# A nanobody on the helices of FlgN

The surface this nanobody covered was a mostly helical face of FlgN, a flagellar protein from Burkholderiaceae. It offered exposed leucines, with acidic and basic side chains around them.

Target sequence: MTRGEAVKRLIMNLRGDLARYEAFGDLLEKQLLAALSHDGVEMSRINAEVLVLAETLSVNLKARRVLAASIVGGDGPATIGDVLAKLSAAPREVLSRESQRFAECVERCKRLNERNAELIVSQQEILQRVFQKGDDLYAPN

Starting nanobody: QVQLQESGGGLVQAGGSLRLSCAVSGISLSEVNLYWYRQAPGKQRELVAIILSSGATGYADSAKGRFTISRDNTKNTVYLQMDNLKPEDTAVYYCNALDRSGDYWGQGTQVTVSS

In silico complex, binder last:
């Protein structure tokens, strides 16, 4: 796989998970509404959807780590900063923009989860797996 | 730059009504979730009401049946109508907007309900 092909796949992977994190944020908003209305049926539905998203996000994170390592070509895990340092100006700008959008969306989901936390203890454990693993490919600073 | 400005607070007798306003600049209300919180002296800040970008609303138990959150997208303003006010409703009321880029707070407006 060429470096150019790996960068393209990395950008596409980030864009796919950006959409998934946006859907995740929407679920967290619905979760708050369900908690305020004491709707246990809706809460169970939301938790099931969150579990599916969490599994997909985990798989895609592993794929991003492999792509980043192949781009950087060194020992140990690659950061988004390491990847950006290997790129010419045009692809660097695209990846930097996409990774910033991604990081913002992840941070929004963390904030939404923290607001829900006092009401939904079991949901916090599931989301901690997603956020505790943190993808440094989307947290540039 | 996103900015929030609360207004409409004041002193009111128990059983009375107030309408709080949160004027939003720098972002459209159709793109943001907006929350009303309150904080009484010596207490933790608590959620009062939410209106999502979709228009869906929710209320804390303390607010249900007495408070109504609404918005006017043409004025980019969110409202909290507070009816049948009680001394326990005395607090600083804050509006808060959450979107993809940030978490934004107003400076608050004091509501005082005398018995």
């Amino acid at each position: 796989m060429t470096r150019g092909e790996a960068v393209k796949r990395l950008i596409m992977n980030l864009r796919g998970d950006l959409a998934r994190y946006e859907a995740f944020g929407d679920l967290l908003e619905k979760q708050l509404l369900a908690a305020l209305s004491h709707d246990g049926v809706e809460m169970s539905r939301i938790n099931a959807e969150v579990l599916v998203l969490a599994e997909t996000l985990s798989v895609n994170l592993k794929a991003r780590r492999v792509l980043a390592a192949s781009i950087v070509g060194g020992d140990g895990p690659a950061t988004i900063g390491d990847v950006l340092a290997k790129l010419s100006a045009a692809p660097r700008e695209v990846l930097s923009r996409e990774s910033q959008r991604f990081a913002e969306c992840v941070e929004r989901c963390k904030r939404l989860n923290e607001r829900n936390a006092e009401l939904i203890v079991s949901q916090q454990e599931i989301l901690q797996r997603v956020f505790q693993k943190g993808d440094d490919l989307y947290a540039p600073n | 730059q996103v900015q929030l400005q609360e207004s409409g607070g004041g002193l009111v007798q128990a059983g009375g009504s107030l309408r709080l306003s949160c004027a939003v600049s720098g972002i459209s209300l159709s793109e943001v979730n907006l929350y009303w919180y309150r904080q009484a002296p010596g207490k933790q800040r608590e959620l009062v009401a939410i209106i999502l970008s979709s228009g869906a609303t929710g209320y804390a138990d303390s607010a249900k049946g007495r408070f109504t959150i609404s918005r006017d997208n043409t004025k980019n303003t969110v409202y909290l109508q507070m009816d049948n006010l009680k001394p326990e409703d005395t607090a600083v009321y804050y509006c808060n907007a959450l979107d993809r880029s940030g978490d934004y707070w107003g400076q608050g407006t004091q509501v005082t309900v005398s018995s």

Residues are numbered sequentially along each chain, not by an antibody scheme. All structures and effects on binding were computed, and none has been tested experimentally.

At the start, the nanobody's framework L47 lay against target L32 and L36, and its CDR2 residue L52 against target E29 and L33. From CDR3, L98 met target R111 and L112, while N96 and D103 engaged target R115. Each variant was built on the best design so far and compared with it.

## 1. N33->R, I50->Q, L52->E and L98->V

Predicted binding was far weaker. The variant had no reliable placement on the target, so its contacts could not be read. Binder N33 had hydrogen-bonded to target E29, and L52 had rested against that same glutamate. Putting another acid there may have been costly, but the four mutations could not be separated.

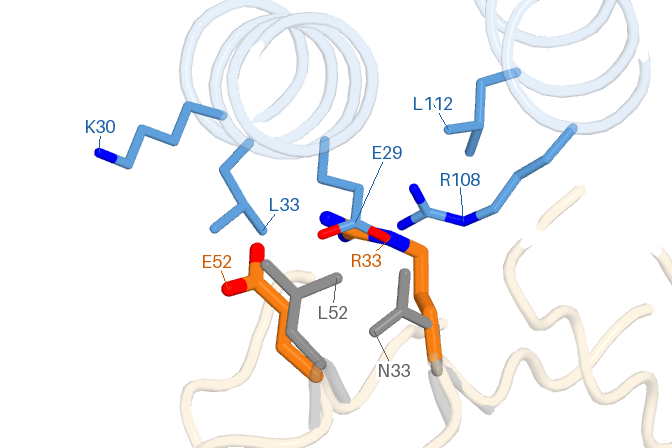
L52->E and N33->R are overlaid on the earlier pose near target E29, L33 and R108, with old side chains gray, new ones orange and target residues blue. Throughout, dashed lines are the polar contacts of just the one model drawn; the text follows the consensus of the predictions, so the two can differ.

## 2. N33->K, A56->M, D99->V and G102->K

The modelled interaction got weaker. Binder K33 formed a salt bridge with target E29 but also came near the positive R108, and M56 settled against target L33. Binder R100 lost its salt bridge to target E22, although D103 gained one to R111. On a surface of mixed charge, a lysine's attraction to one neighbor may be offset by repulsion from another.

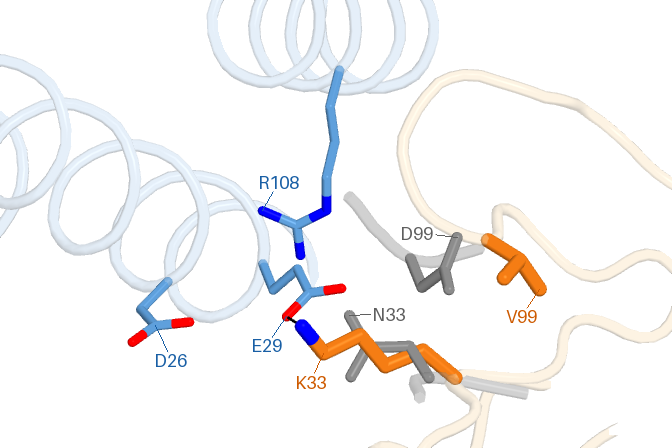
N33->K and D99->V are shown with target D26, E29 and R108.

## 3. Y35->N, I50->T, R100->K and G102->K

This combination was predicted to be deleterious. The binder's Y35 had leaned on target R115, which the shorter asparagine hardly reached. T50 met target L32, but K100 did not keep the salt bridge to target E22. Binder N96 and D103 also let go of R115, so a loosened hold on that arginine was a plausible cause.

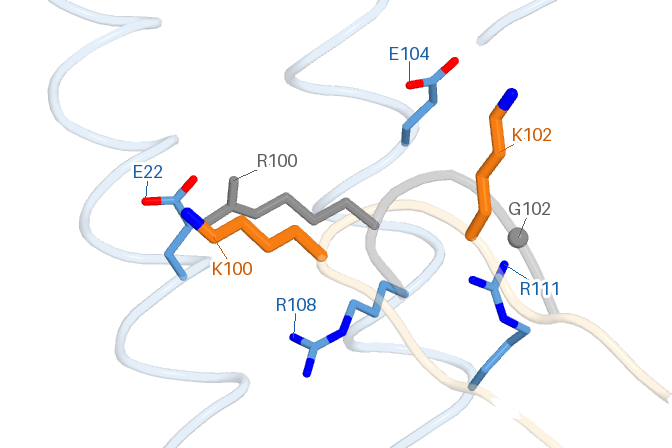
R100->K and G102->K appear beside target E22, E104, R108 and R111.

## 4. Y35->K

On its own, this mutation was predicted to weaken binding. The lysine exchanged the tyrosine's contact with target R115 for a salt bridge to E29 and contact with L32. Binder L52 came away from target E29, and binder R45 ended up near the like-charged R115. The new ion pair apparently did not make up for the aromatic ring.

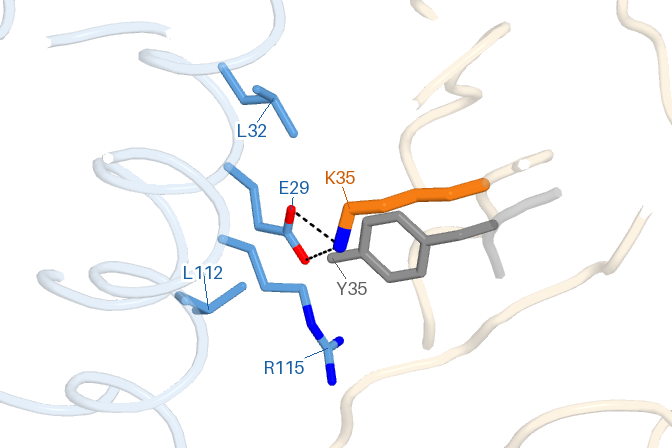
Y35->K is drawn with target E29, L32, L112 and R115.

## 5. I50->L, G58->A, G102->D and D103->G

The modelled interaction became much weaker, and no dependable pose emerged. Binder I50 and G58 had only grazed the target's leucines, whereas D103 had touched target R111 and paired with R115. Glycine removed that side chain, but the loss could not be pinned on any one mutation.

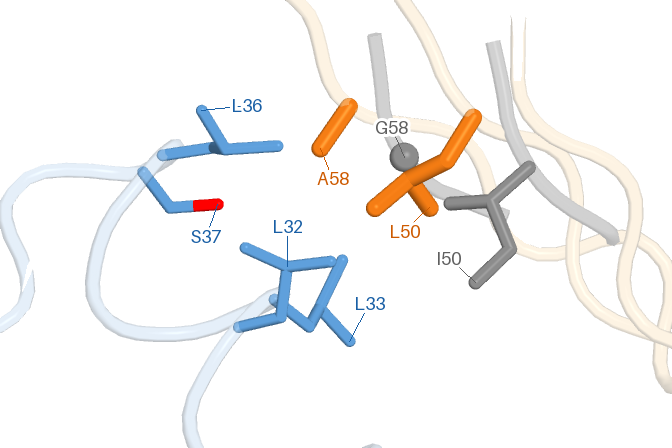
I50->L and G58->A are shown near target L32, L33, L36 and S37.

## 6. I50->A, L52->F, G58->S and N96->T

Predicted binding fell sharply, leaving the binder's position uncertain. Three mutations reshaped the surface facing the target's leucines, and the fourth replaced the asparagine bonded to target R115. Disturbing both areas together may have been too much.

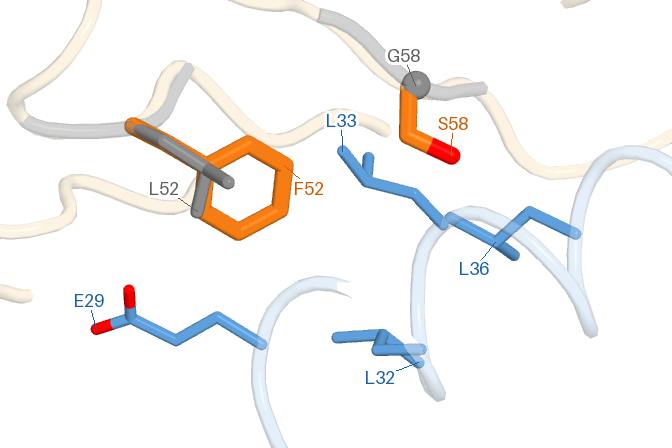
L52->F and G58->S are superimposed on the earlier pose, with target E29, L32, L33 and L36.

## 7. G58->N and L98->F

These two were predicted to be strongly deleterious. Binder G58 had sat at the edge of target L33 and L36, and L98 against target R111 and L112. Both replacements were larger, so crowding was possible, though there was no trustworthy pose in which to check it.

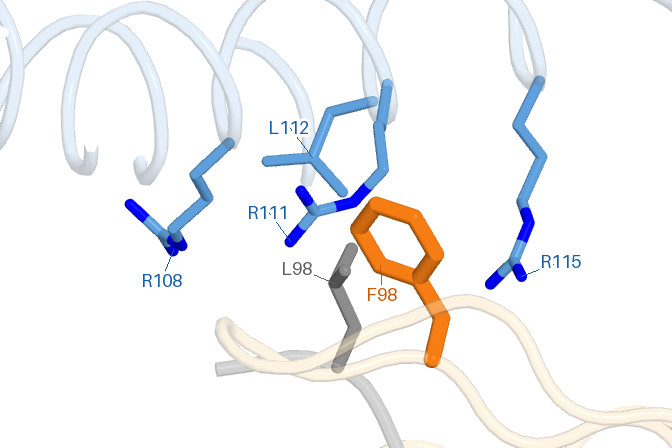
L98->F is seen among target R108, R111, L112 and R115.

## 8. L98->M and S101->Y

The modelled interaction got stronger. Binder M98 kept the leucine's contacts with target R111 and L112 and also reached R115. An unbranched, flexible methionine can follow the hydrocarbon stems of arginines. Binder Y101 lay against target E104, where serine had made no lasting contact. Either mutation could have supplied the gain, and both were carried forward.

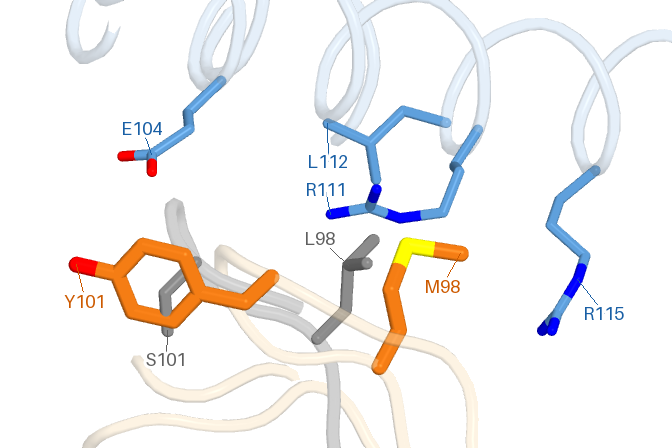
L98->M and S101->Y are shown with target E104, R111, L112 and R115.

## 9. Y35->I and D103->E

Predicted binding was much weaker. Binder I35 did lie against target R115, which the tyrosine had only brushed in the best design so far, but E103 did not preserve the salt bridge to it. The hydrogen bond from binder N96 to R115 disappeared, as did backbone bonds from D99 and R100 to target R111. Two modest chemical changes seemed to have unsettled CDR3.

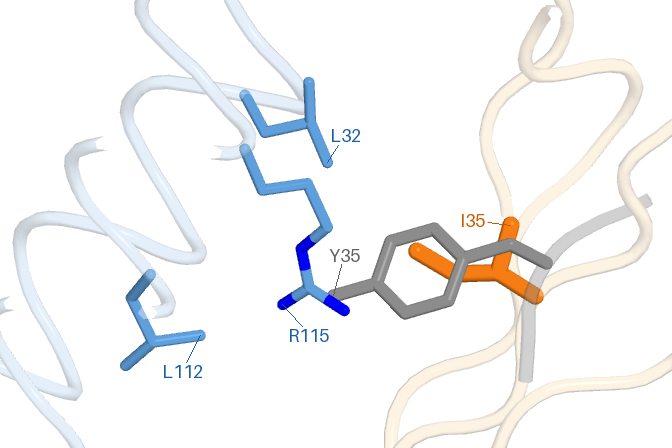
Y35->I appears next to target L32, L112 and R115.

## 10. R100->Y and D103->Y

This pair was predicted to weaken binding greatly. The nanobody adopted a different pose, with its Y100 against target E107 and K110 and its Y103 against target F24, V50 and A54. The original residues had formed salt bridges with target E22 and R115, and removing both charges may have helped dislodge the loop.

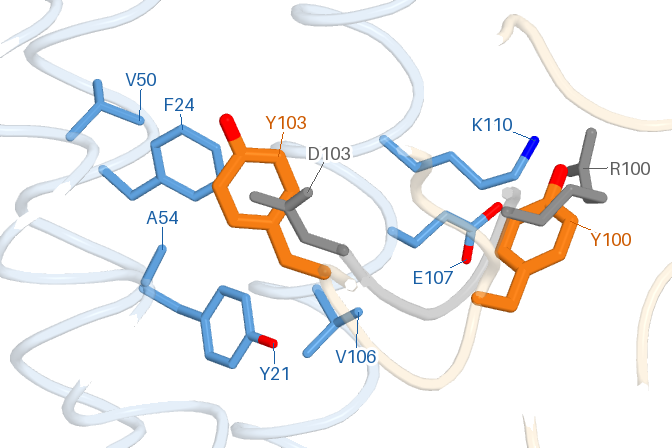
R100->Y and D103->Y are shown with the old binder laid onto the new pose, near target F24, V50, A54, E107 and K110.

## 11. S53->R, A56->D, G58->A and Y59->F

Predicted binding was stronger. Where serine had found no steady partner, binder R53 formed salt bridges with target D26 and E29, despite the nearby R108. Binder A58 fitted against target L33 and L36, and I50 and Y35 drew closer to the leucine patch. D56 and F59 stayed marginal, and binder K64 lost its bond to the backbone of target L36.

Charge pairing and snugger nonpolar contact were likely contributors, though neither was isolated. G58->A had also appeared in variant 5, showing how much its company mattered. All four mutations were kept.

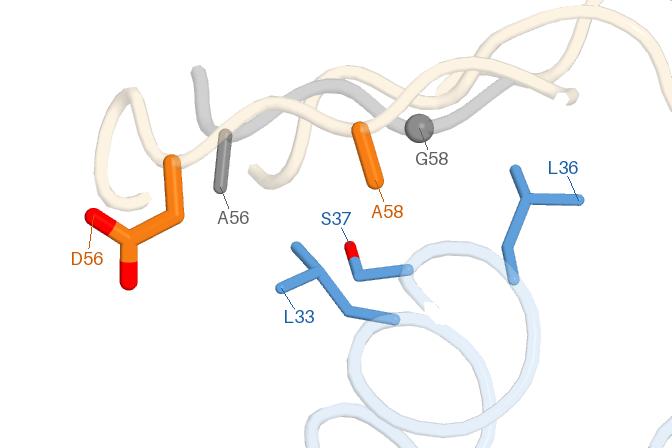
G58->A and A56->D are drawn beside target L33, L36 and S37.

## 12. Y35->N, I50->V, F59->L and N96->D

The modelled interaction weakened greatly. Binder V50 retained target L32 but fell short of L33 and L36, and N35 scarcely touched target R115. An aspartate might seem a natural partner for that arginine, yet binder D96 made no stable contact. Binder Y37 and D103 lost R115 too, suggesting that both the nonpolar and polar parts of the interface suffered.

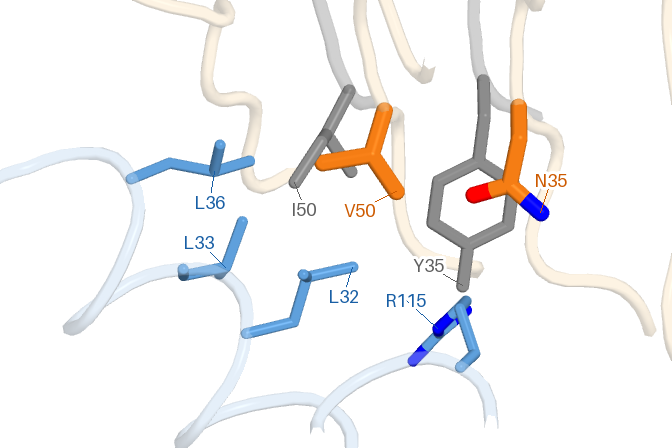
I50->V and Y35->N are shown with target L32, L33, L36 and R115.

## 13. I50->Y

This single mutation was predicted to be highly deleterious, and the variant could not be placed reliably. The isoleucine had nestled against target L32, L33 and L36. A long, rigid ring with a polar tip probably did not suit that space.

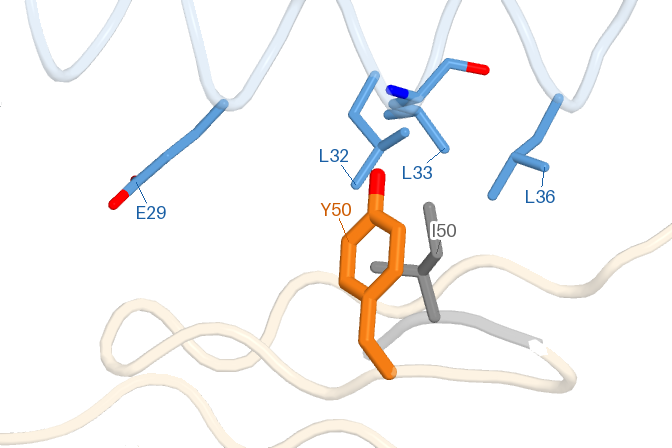
I50->Y is pictured near target E29, L32, L33 and L36.

## 14. A58->P

Predicted binding was far weaker, with no credible pose. The alanine's methyl group had rested on target L33 and L36. Proline constrains the backbone and removes its amide hydrogen, which may have distorted this part of the binder.

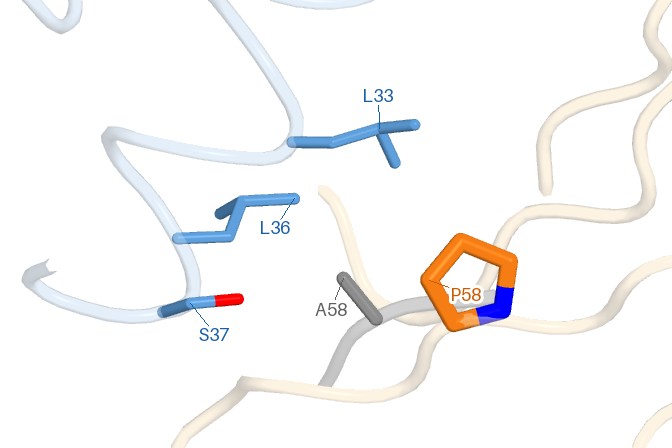
A58->P is shown beside target L33, L36 and S37.

## 15. N33->P

This mutation was predicted to be beneficial. The proline gave up the asparagine's hydrogen bond to target E29 and lay against that residue instead. Binder L52 gained contact with target E29 and K30, and binder R100 switched its salt bridge from target E22 to E104. Binder Y37 and D103 lost their bonds to target R115, so those were evidently dispensable here. A compact, rigid ring may have helped its neighbors settle, and P33 joined the best design so far.

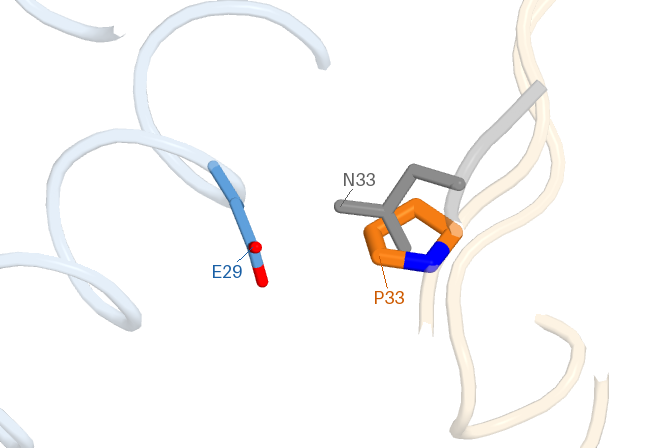
N33->P is drawn with target E29.

## 16. F59->V

The mutation was predicted to be neutral. Both side chains only skimmed target L36, suggesting that the ring contributed little. A salt bridge appeared between binder R45 and target E118 without an evident benefit, and F59 stayed.

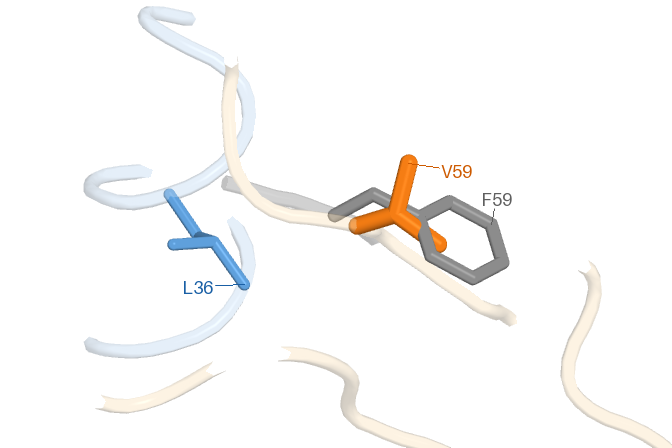
F59->V appears alongside target L36.

## 17. L52->M

Predicted binding was essentially unchanged. Methionine covered target E29, K30 and L33 just as leucine had, consistent with their similar size and nonpolar character. The binder kept L52.

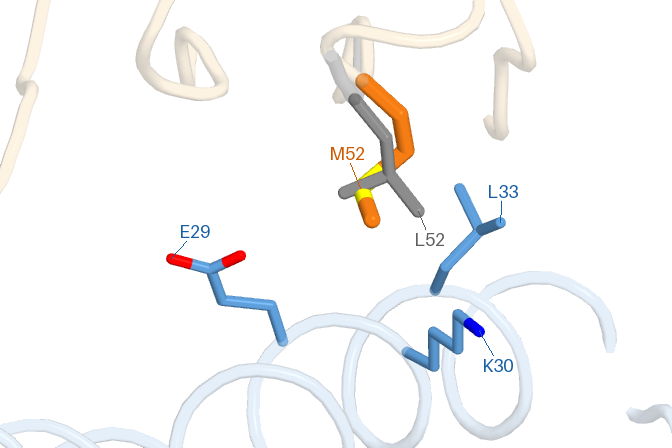
L52->M is shown against target E29, K30 and L33.

## 18. D56->W and R100->E

The modelled interaction got weaker. For all its size, binder W56 hardly touched target L33. Binder E100 kept the backbone bond to target R111 and no longer put a positive charge near target R101, but it lost contact with R108 and the salt bridge to E104. Setting an acid against E104 was the likelier cause, although it was not tested alone.

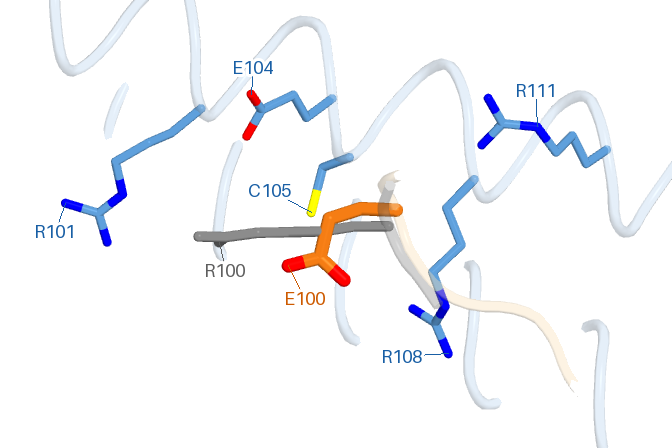
R100->E is seen with target R101, E104, R108 and R111.

## What this surface asked of a binder

The best design overall was variant 15, carrying N33->P, S53->R, A56->D, G58->A, Y59->F, L98->M and S101->Y. Its predicted binding was far stronger than that of the start, and its interface was modelled with confidence.

Final nanobody: QVQLQESGGGLVQAGGSLRLSCAVSGISLSEVPLYWYRQAPGKQRELVAIILRSGDTAFADSAKGRFTISRDNTKNTVYLQMDNLKPEDTAVYYCNAMDRYGDYWGQGTQVTVSS

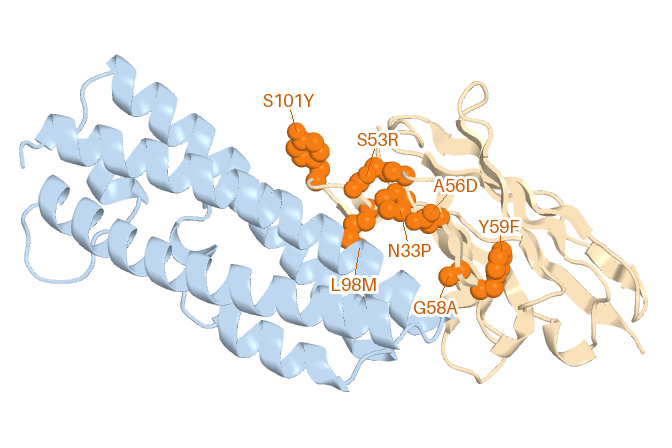
The whole final complex has the target in pale blue, the binder in pale orange and the side chains that differ from the start as orange spheres.

The predictions favor a close nonpolar fit over target L32, L33 and L36, supplied by binder L47, I50 and A58, with leucine or methionine at 52. Beside this patch they favor a compact proline at binder position 33 against target E29. Binder R53 paired with target D26, and framework D61 hydrogen-bonded to target H38.

Along the other stretch of helix, they favor binder Y35 and N96 holding target R115, a flexible M98 against target R111 and L112, and CDR3 backbone bonds to R111. Target E104 was met by a positive R100 and an aromatic Y101 from the binder.

The clearest things to avoid, each predicted to weaken binding on its own, are lysine at binder position 35, tyrosine at 50 and proline at 58. Evidence from combined mutations also cautions against shrinking Y35 or I50 and replacing N96, R100 or D103. Throughout, the predictions favored a well-fitted interface over an extra salt bridge alone.